# Mutations in an antibody Fv against a YCII-related domain-containing protein

The target was a bacterial YCII-related domain-containing protein.

Target sequence: MSDQTLFLAVFLGGKDNPRMKAWMALPEAERRAKEKEGIAAWHAWVERHKAQIVEMGGPLGKTKSISERGIVDTTNLLTGFTVLRAESAEAAAKLFENHPHFALFPGESVEVMPVLAIPGA

Starting Fv, with heavy (H:) and light (L:) chains each numbered sequentially: VH: EVHLVESGGGLVQPGRSLRLSCAASGFTFWISYMHWVRQAPGKGLEWVSDILWYLDSTGYADSVKGRFTVSRDNAKNSLYLQMNSLRGEDTAIYYCAKESVLDVSSGYFGIDVWGQGTTVTVSS VL: DIQMTQSPILLSASVGDRVTITCRASQSIGKYLNWYQQRTNGSPRLLIYAASKLQSGVPSRFSGSGSGTDFTLTINSLQPDDEADYYCQQQVGDQLGTFGAGTRLEIK

Here is the predicted structure of the unmutated complex.
Amino acid sequence: MSDQTLFLAVFLGGKDNPRMKAWMALPEAERRAKEKEGIAAWHAWVERHKAQIVEMGGPLGKTKSISERGIVDTTNLLTGFTVLRAESAEAAAKLFENHPHFALFPGESVEVMPVLAIPGA
Amino acid sequence: EVHLVESGGGLVQPGRSLRLSCAASGFTFWISYMHWVRQAPGKGLEWVSDILWYLDSTGYADSVKGRFTVSRDNAKNSLYLQMNSLRGEDTAIYYCAKESVLDVSSGYFGIDVWGQGTTVTVSS
Amino acid sequence: DIQMTQSPILLSASVGDRVTITCRASQSIGKYLNWYQQRTNGSPRLLIYAASKLQSGVPSRFSGSGSGTDFTLTINSLQPDDEADYYCQQQVGDQLGTFGAGTRLEIK
Repeated sequence: MSDQTLFLAVFLGGKDNPRMKAWMALPEAERRAKEKEGIAAWHAWVERHKAQIVEMGGPLGKTKSISERGIVDTTNLLTGFTVLRAESAEAAAKLFENHPHFALFPGESVEVMPVLAIPGA
Repeated sequence: EVHLVESGGGLVQPGRSLRLSCAASGFTFWISYMHWVRQAPGKGLEWVSDILWYLDSTGYADSVKGRFTVSRDNAKNSLYLQMNSLRGEDTAIYYCAKESVLDVSSGYFGIDVWGQGTTVTVSS
Repeated sequence: DIQMTQSPILLSASVGDRVTITCRASQSIGKYLNWYQQRTNGSPRLLIYAASKLQSGVPSRFSGSGSGTDFTLTINSLQPDDEADYYCQQQVGDQLGTFGAGTRLEIK
């Protein structure tokens, strides 16, 4: 509640992920049925935890890398994010147990980290 | 409130292309399951395409496979339908539609938000 | 593919009547069936989902029943604004968006 920390959750998954390759190889009818199941489970997860969700987030698109060498296209494992409040890192992580991202969809994992206070603020 | 507004319809010759847009407001767009549904003059409803947020996974009716492409832009809360190689039988009102999980515990879905439609006429 | 057959194609009735529209699926779809209303020059509107569950904002004179292959939409105490086309839609995962051909309800 008022004594809770903000956490960033990132949904991880890569194109070389064996689970993703198996998913893409599914017959279309089977994949569509699994997608409907995943959609329902994801909405159930959101409804169950809506009091903790601060920012719904969204899927992440193509990545630009900006460095001393300029701007280039790149890839990474980040596929989406959400922001939530929890009492601790362990409490935040428990919200994602059996999350549809990896339990029903071919995602790899969810990583959760606290948003730290700005030093000197 | 919740709104879907289609645009981009018009009169086009067979073989040409047209791009439909749908502007969404009043709901969390990125997690929504979106559809295009069409209705030929004097005919019933025909599902055309869908797209969901996970991997932008898409589906198409056999009548449009290879010719139509659905896409979405979550930053603009917009759904698109690119229609190539248009034929006379593609003449219809095209509806943008949002499908919702109406019973999360049992997994029941329904298309509960519909736009006003945009008319596509394919004629020589 | 799952075929959805609606009957009747055309129905004519008077205000106050009880009317029934049927929908048959070519194979079992459990309770994964929705009903939509479309008034002349209007967009479709969801009435019933999961065969029998009333959508929010829909008058209680509308009801749905059935499971498996045979489904009905019932309108009790028909009102003038109920003049419309009615469509069933199956919701089995791999055949999204399959609609029946529609039933036109005319008010005498």

All structures and outcomes described here were computed, so they are predictions and not measurements.

## H:T58E and H:G107V

Relative to the starting design, which was the first incumbent, H:T58E with H:G107V made the Fv a roughly equivalent predicted binder of the target. In CDR-H2, H:T58 had only grazed target R31 and R32, and the glutamate grazed R32 without forming a salt bridge. In CDR-H3, H:G107 had lain at the edge of target A40, while the valine came marginally within reach of K36 and E37 as well.

Elsewhere, H:W53 lost its contact with target H43, and H:E99 its salt bridge to target K36. The contacts did not explain why these losses cost so little. Neither mutation was kept.

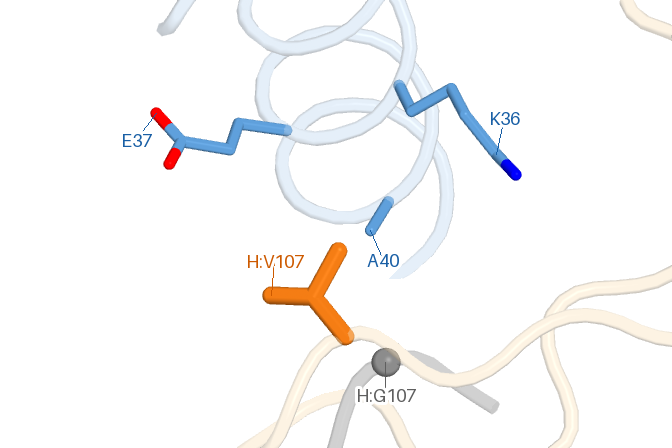
H:G107V is shown with target K36, E37 and A40, with the old side chain in gray, the new one in orange and target residues in blue. The close-ups each come from a single predicted structure, whose polar contacts are dashed; the discussion ignores those that don't recur across predictions.

## L:D94Q

The binder was altered by L:D94Q, and its modelled grip on the target stayed about as it was. This CDR-L3 residue rested against target A29 as either aspartate or glutamine. The aspartate had made no salt bridge to the target, so its charge probably contributed little. The starting design remained the incumbent.

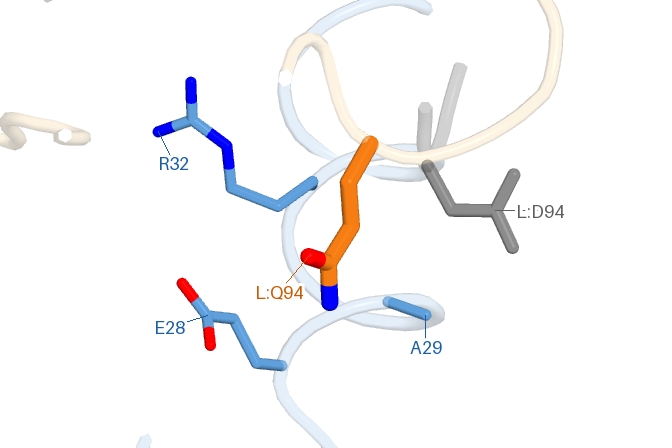
L:D94Q is shown with target E28, A29 and R32.

## H:L52N

For predicted binding to the target, H:L52N was beneficial. The CDR-H2 leucine had lain against target E35 and I39, one helical turn apart. Asparagine kept the I39 contact and formed a hydrogen bond to E35. An amide can donate a hydrogen bond to a carboxylate where leucine can only cover it, which plausibly made asparagine the better match.

The surrounding loop also adjusted. The H:T58 backbone gained a hydrogen bond to target R32, H:Y54 exchanged its packing against target W42 and H101 for W23, and H:W53 stopped leaning on target H43. This variant became the incumbent.

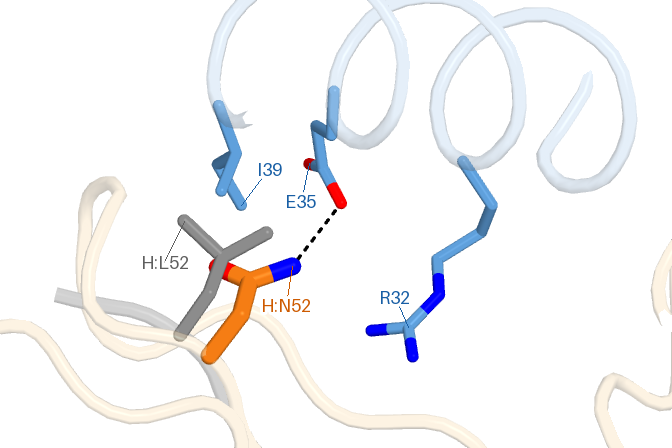
H:L52N is shown with target R32, E35 and I39.

## H:S57D and H:G107L

The affinity of the H:S57D and H:G107L variant was estimated to be far lower than that of the incumbent. In CDR-H2, H:S57 had hydrogen-bonded to target R32 through both backbone and side chain, and to E35 as well. Aspartate traded these bonds for a salt bridge to target R31 and placed its negative charge close to E35. In CDR-H3, the new leucine reached target E37, where glycine had only skimmed A40.

H:W53 gained contact with target F105, but H:I31 lost M56 and H:F109 lost I39. Repulsion from E35 and the broken hydrogen bonds were a likely cause of the drop, although the leucine could not be excluded. Both mutations were discarded.

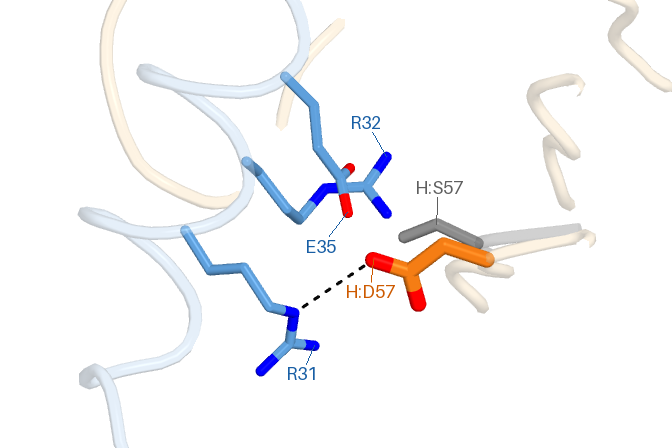
H:S57D is shown with target R31, R32 and E35.

## H:N52Y and H:V104F

In the variant with H:N52Y and H:V104F, predicted recognition of the target was much poorer. Tyrosine at H:52 still met target I39 but gave up the hydrogen bond to E35. Phenylalanine at H:104, in CDR-H3, retained the valine's contacts with target H43 and A44 and added E47.

H:W53 exchanged target I39 for P59. H:Y54 left target W23 for W42 and a hydrogen bond to the G107 backbone. A bulky ring at H:52 may have displaced these neighbours, but its effect was not separated from that of H:V104F. The incumbent was retained.

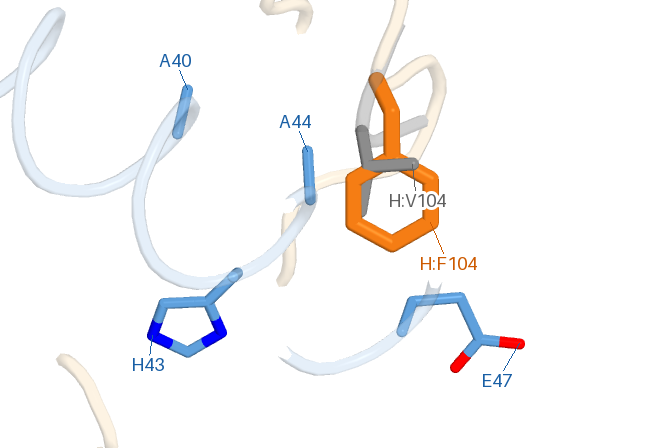
H:V104F is shown with target A40, H43, A44 and E47.

## H:T28V and H:Y54F

Relative to the incumbent, H:T28V with H:Y54F made the Fv a poorer predicted binder. Both positions kept their target partners: M56 for H:28 in CDR-H1, and W23, F105 and P106 for H:54 in CDR-H2. Nearby, H:I31 lost target M56 and H:W53 gained F105.

Each mutation removed a hydroxyl, yet neither hydroxyl had been hydrogen-bonded to the target in the incumbent. The contacts thus offered no clear explanation, and neither mutation was carried forward.

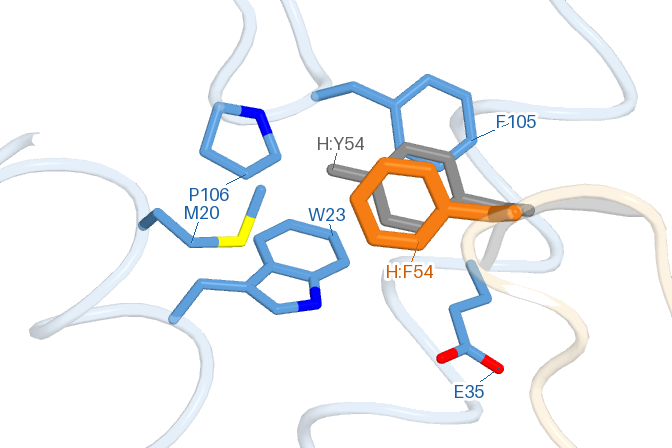
H:Y54F is shown with target M20, W23, E35, F105 and P106.

## H:I31M

The binder was altered by H:I31M, which tightened its predicted grip on the target. The CDR-H1 isoleucine had sat against target H43 and M56, with a backbone hydrogen bond to H43. Methionine lost that bond but kept both contacts and extended to V46. Its longer, flexible side chain probably filled this largely hydrophobic patch more completely.

Target H43 gained a hydrogen bond from H:W53, while H:Y33 lost its bond to target R32. The variant, carrying H:I31M and H:L52N, became the incumbent.

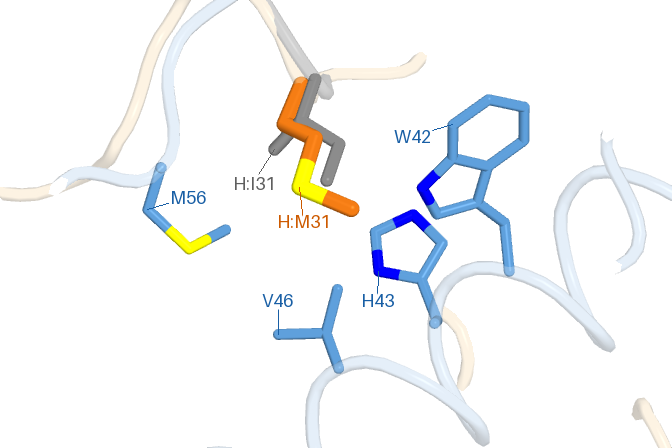
H:I31M is shown with target W42, H43, V46 and M56.

## H:N52F

For computed binding to the target, H:N52F was very harmful. Phenylalanine lay against target R32, E35 and I39 but could not replace the asparagine's hydrogen bond to E35. Both H:Y33 and H:W53 lost target I39, and H:M31 lost V46.

As a single mutation, this tied the penalty to position H:52. The ring apparently put nonpolar bulk beside charged residues and disturbed the packing around I39, a reading consistent with the earlier tyrosine variant. Asparagine was retained.

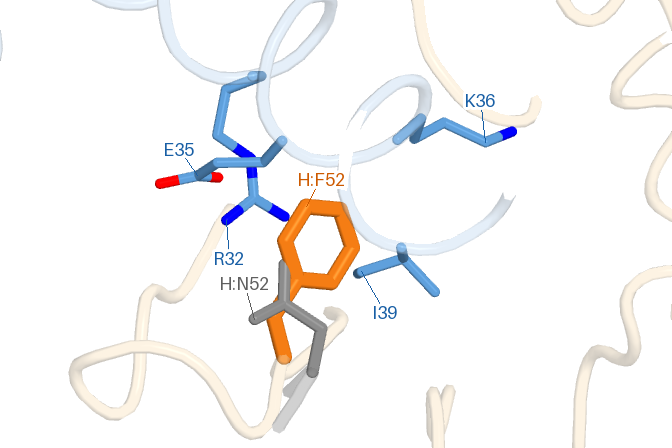
H:N52F is shown with target R32, E35, K36 and I39.

## H:M31F and L:L96Q

With H:M31F and L:L96Q, affinity for the target was estimated to be higher than that of the incumbent. Phenylalanine kept the methionine's contacts with target H43, V46 and M56 and added W42, bringing an aromatic ring to a partly aromatic patch. In CDR-L3, L:L96 had rested on target K36, whereas glutamine made no persistent contact with the target.

Fuller packing at H:31 was the more evident explanation, but the mutations were made together and neither could take sole credit. Both entered the incumbent.

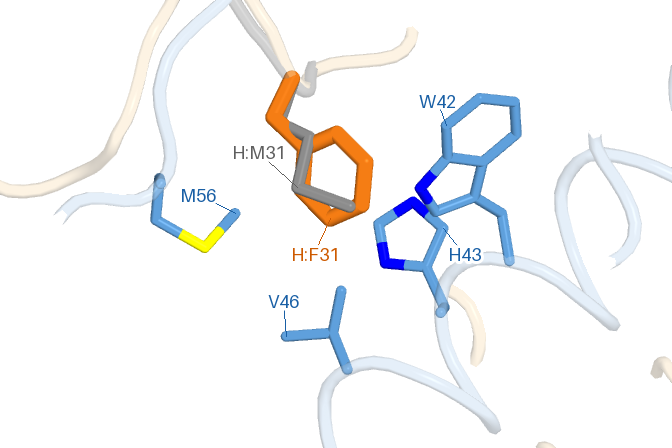
H:M31F is shown with target W42, H43, V46 and M56.

## H:F31P and H:F109W

In the variant with H:F31P and H:F109W, modelled recognition of the target was poorer. Proline touched only target M56, giving up W42, H43 and V46. Tryptophan at H:109, in CDR-H3, covered the same target residues as phenylalanine: K36, I39 and A40.

Target H43 also lost its hydrogen bond with H:W53 and its contacts with H:V101 and H:V104, while H:Y54 gained target E35. The short, rigid proline probably left the H43 region poorly covered, though the tryptophan may have contributed. The incumbent was unchanged.

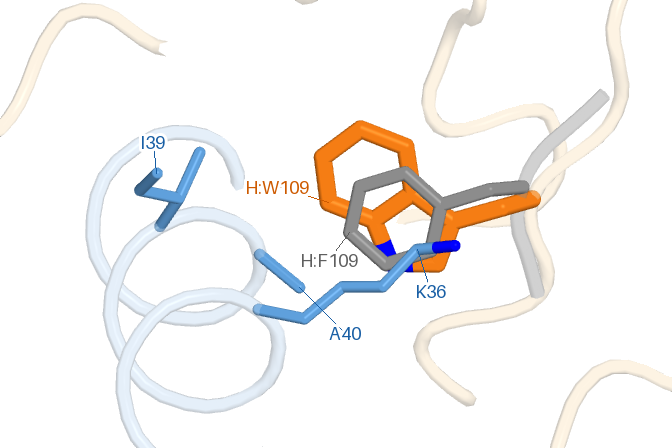
H:F109W is shown with target K36, I39 and A40.

## H:T58S

Relative to the incumbent, H:T58S left the Fv an essentially equivalent predicted binder. Threonine and serine both hydrogen-bonded to target R32 through the backbone, which suggested that the side chain mattered little, in keeping with the earlier glutamate variant. The adjacent H:S57 lost its own backbone bond to R32 at no evident cost. The mutation was not adopted.

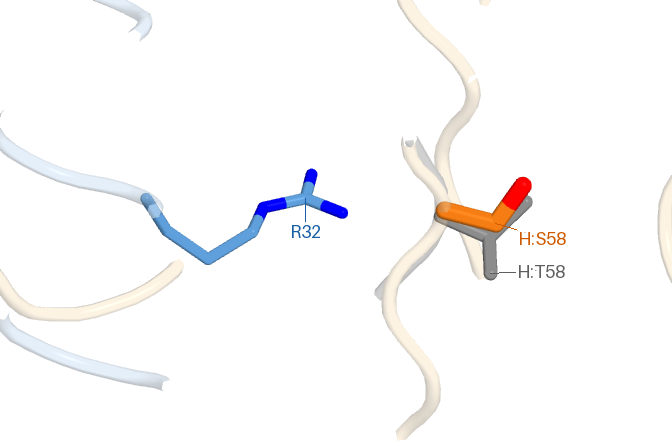
H:T58S is shown with target R32.

## H:G59Y and H:F109Y

The binder was altered by H:G59Y and H:F109Y, and its expected grip on the target was about the same. H:G59, in CDR-H2, had scarcely reached target R32. Tyrosine there lay against E28, R32 and E35 and hydrogen-bonded to E35. At H:109, tyrosine preserved the contacts with target K36, I39 and A40 and added hydrogen bonds to the backbone of K36 and A40.

Meanwhile, H:S57 lost both bonds to target R32, and H:Y33 lost contact with K36. These losses, or the cost of stripping water from the new hydroxyls, may have offset the gains. Neither mutation was kept.

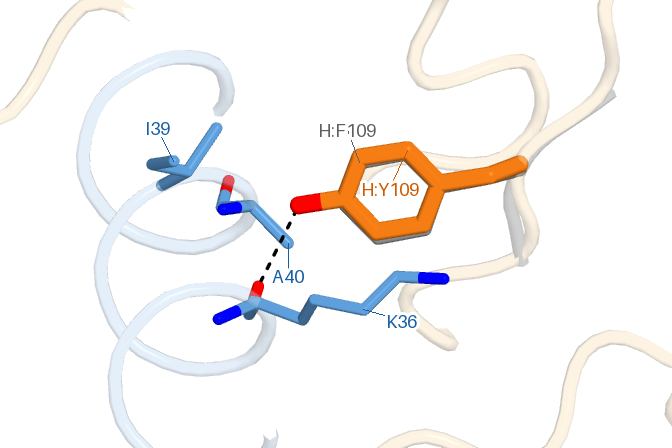
H:F109Y is shown with target K36, I39 and A40.

## H:Y54K

For predicted binding to the target, H:Y54K was harmful. Tyrosine had rested against target W23 and F105. Lysine kept F105 and exchanged W23 for W42, without finding a salt bridge. H:L55 picked up target W23 and P106, but the bond from H:W53 to H43 and the backbone bond from H:S57 to R32 were lost.

A flexible, charged side chain was probably a poor substitute for a ring in these aromatic surroundings. The incumbent kept its tyrosine.

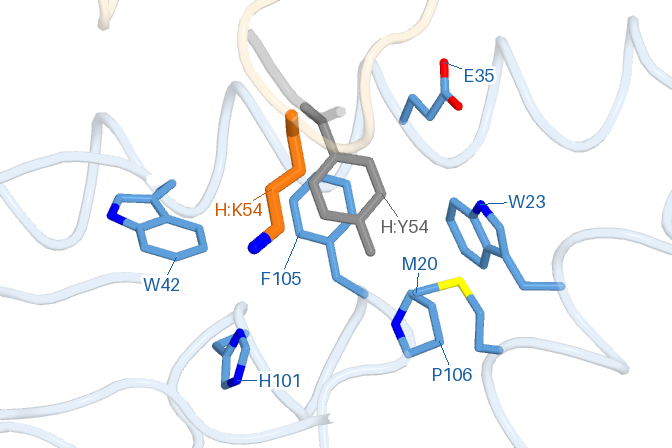
H:Y54K is shown with target M20, W23, E35, W42, H101, F105 and P106.

## H:F31I and H:N52L

The affinity of the H:F31I and H:N52L variant was estimated to be far lower than that of the incumbent. These mutations restored the starting heavy chain while leaving L:L96Q in place. Isoleucine regained its backbone bond to target H43 but lost W42 and V46. Leucine touched target E35 and I39 without a hydrogen bond.

H:Y54 moved from target W23 back to W42 and the G107 backbone, and H:T28 regained M56. H:Y33 lost target K36, and H:W53 its bond to H43. The result supported the joint importance of H:F31 and H:N52 without apportioning it, and the reversions were discarded.

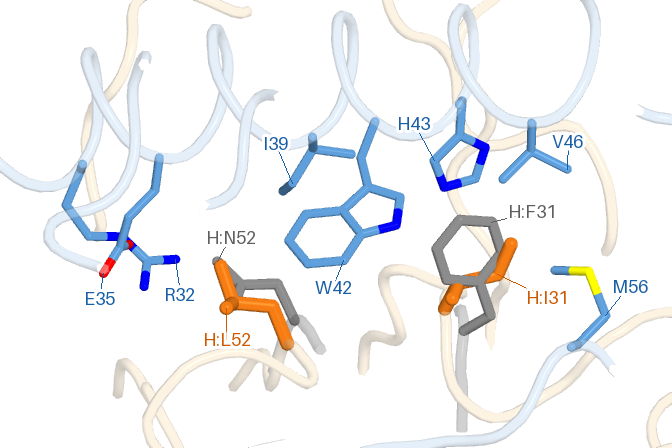
H:F31I and H:N52L are shown with target R32, E35, I39, W42, H43, V46 and M56.

## Final design: H:I31F, H:L52N and L:L96Q

The best design carried H:I31F, H:L52N and L:L96Q. It was predicted to bind far better than the starting Fv, and its interface was modelled with confidence.

Final sequence: VH: EVHLVESGGGLVQPGRSLRLSCAASGFTFWFSYMHWVRQAPGKGLEWVSDINWYLDSTGYADSVKGRFTVSRDNAKNSLYLQMNSLRGEDTAIYYCAKESVLDVSSGYFGIDVWGQGTTVTVSS VL: DIQMTQSPILLSASVGDRVTITCRASQSIGKYLNWYQQRTNGSPRLLIYAASKLQSGVPSRFSGSGSGTDFTLTINSLQPDDEADYYCQQQVGDQQGTFGAGTRLEIK

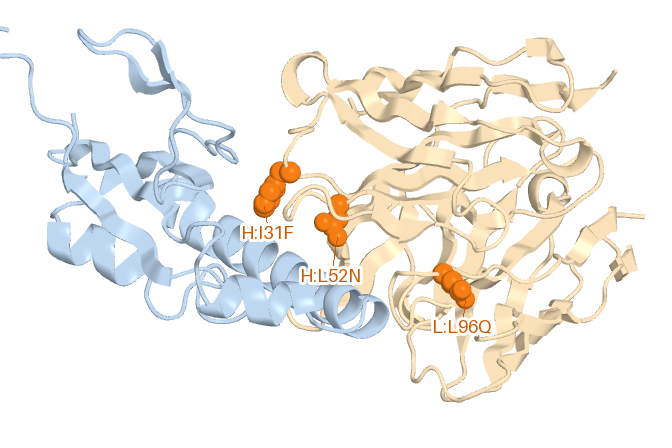
The whole final complex is shown with the target in pale blue, the binder in pale orange and the side chains that differ from the start as orange spheres.

## What the predictions favored

The heavy chain carried the modelled interface, largely along the target's helical face from R32 to V46. The predictions favored a large hydrophobic residue at H:31, where phenylalanine reached target W42, H43, V46 and M56. At H:52 they favored a compact hydrogen-bond donor, asparagine, facing target E35. Tyrosine was preferred at H:54, beside target W23 and F105, and a small neutral hydroxyl appeared to suit H:57, between R32 and E35.

Several other contacts persisted but were never tested by mutation. H:D50 and H:E99 paired with target R32 and K36, respectively. H:W30 covered the target's M56 to P59 loop, H:Y33 and H:W53 met I39, and H:V101 met A40 and H43. Among the mutated positions, H:58 and L:94 tolerated the substitutions tried, and H:109 accommodated phenylalanine or tyrosine.

The predictions disfavored leucine or aromatic rings at H:52 and lysine at H:54. On weaker evidence from paired mutations, they also argued against proline at H:31 and an acid at H:57, next to target E35. Overall, they favored matching each patch's chemistry while preserving the contacts around target E35, I39 and H43, since extra contacts alone did not ensure better predicted binding.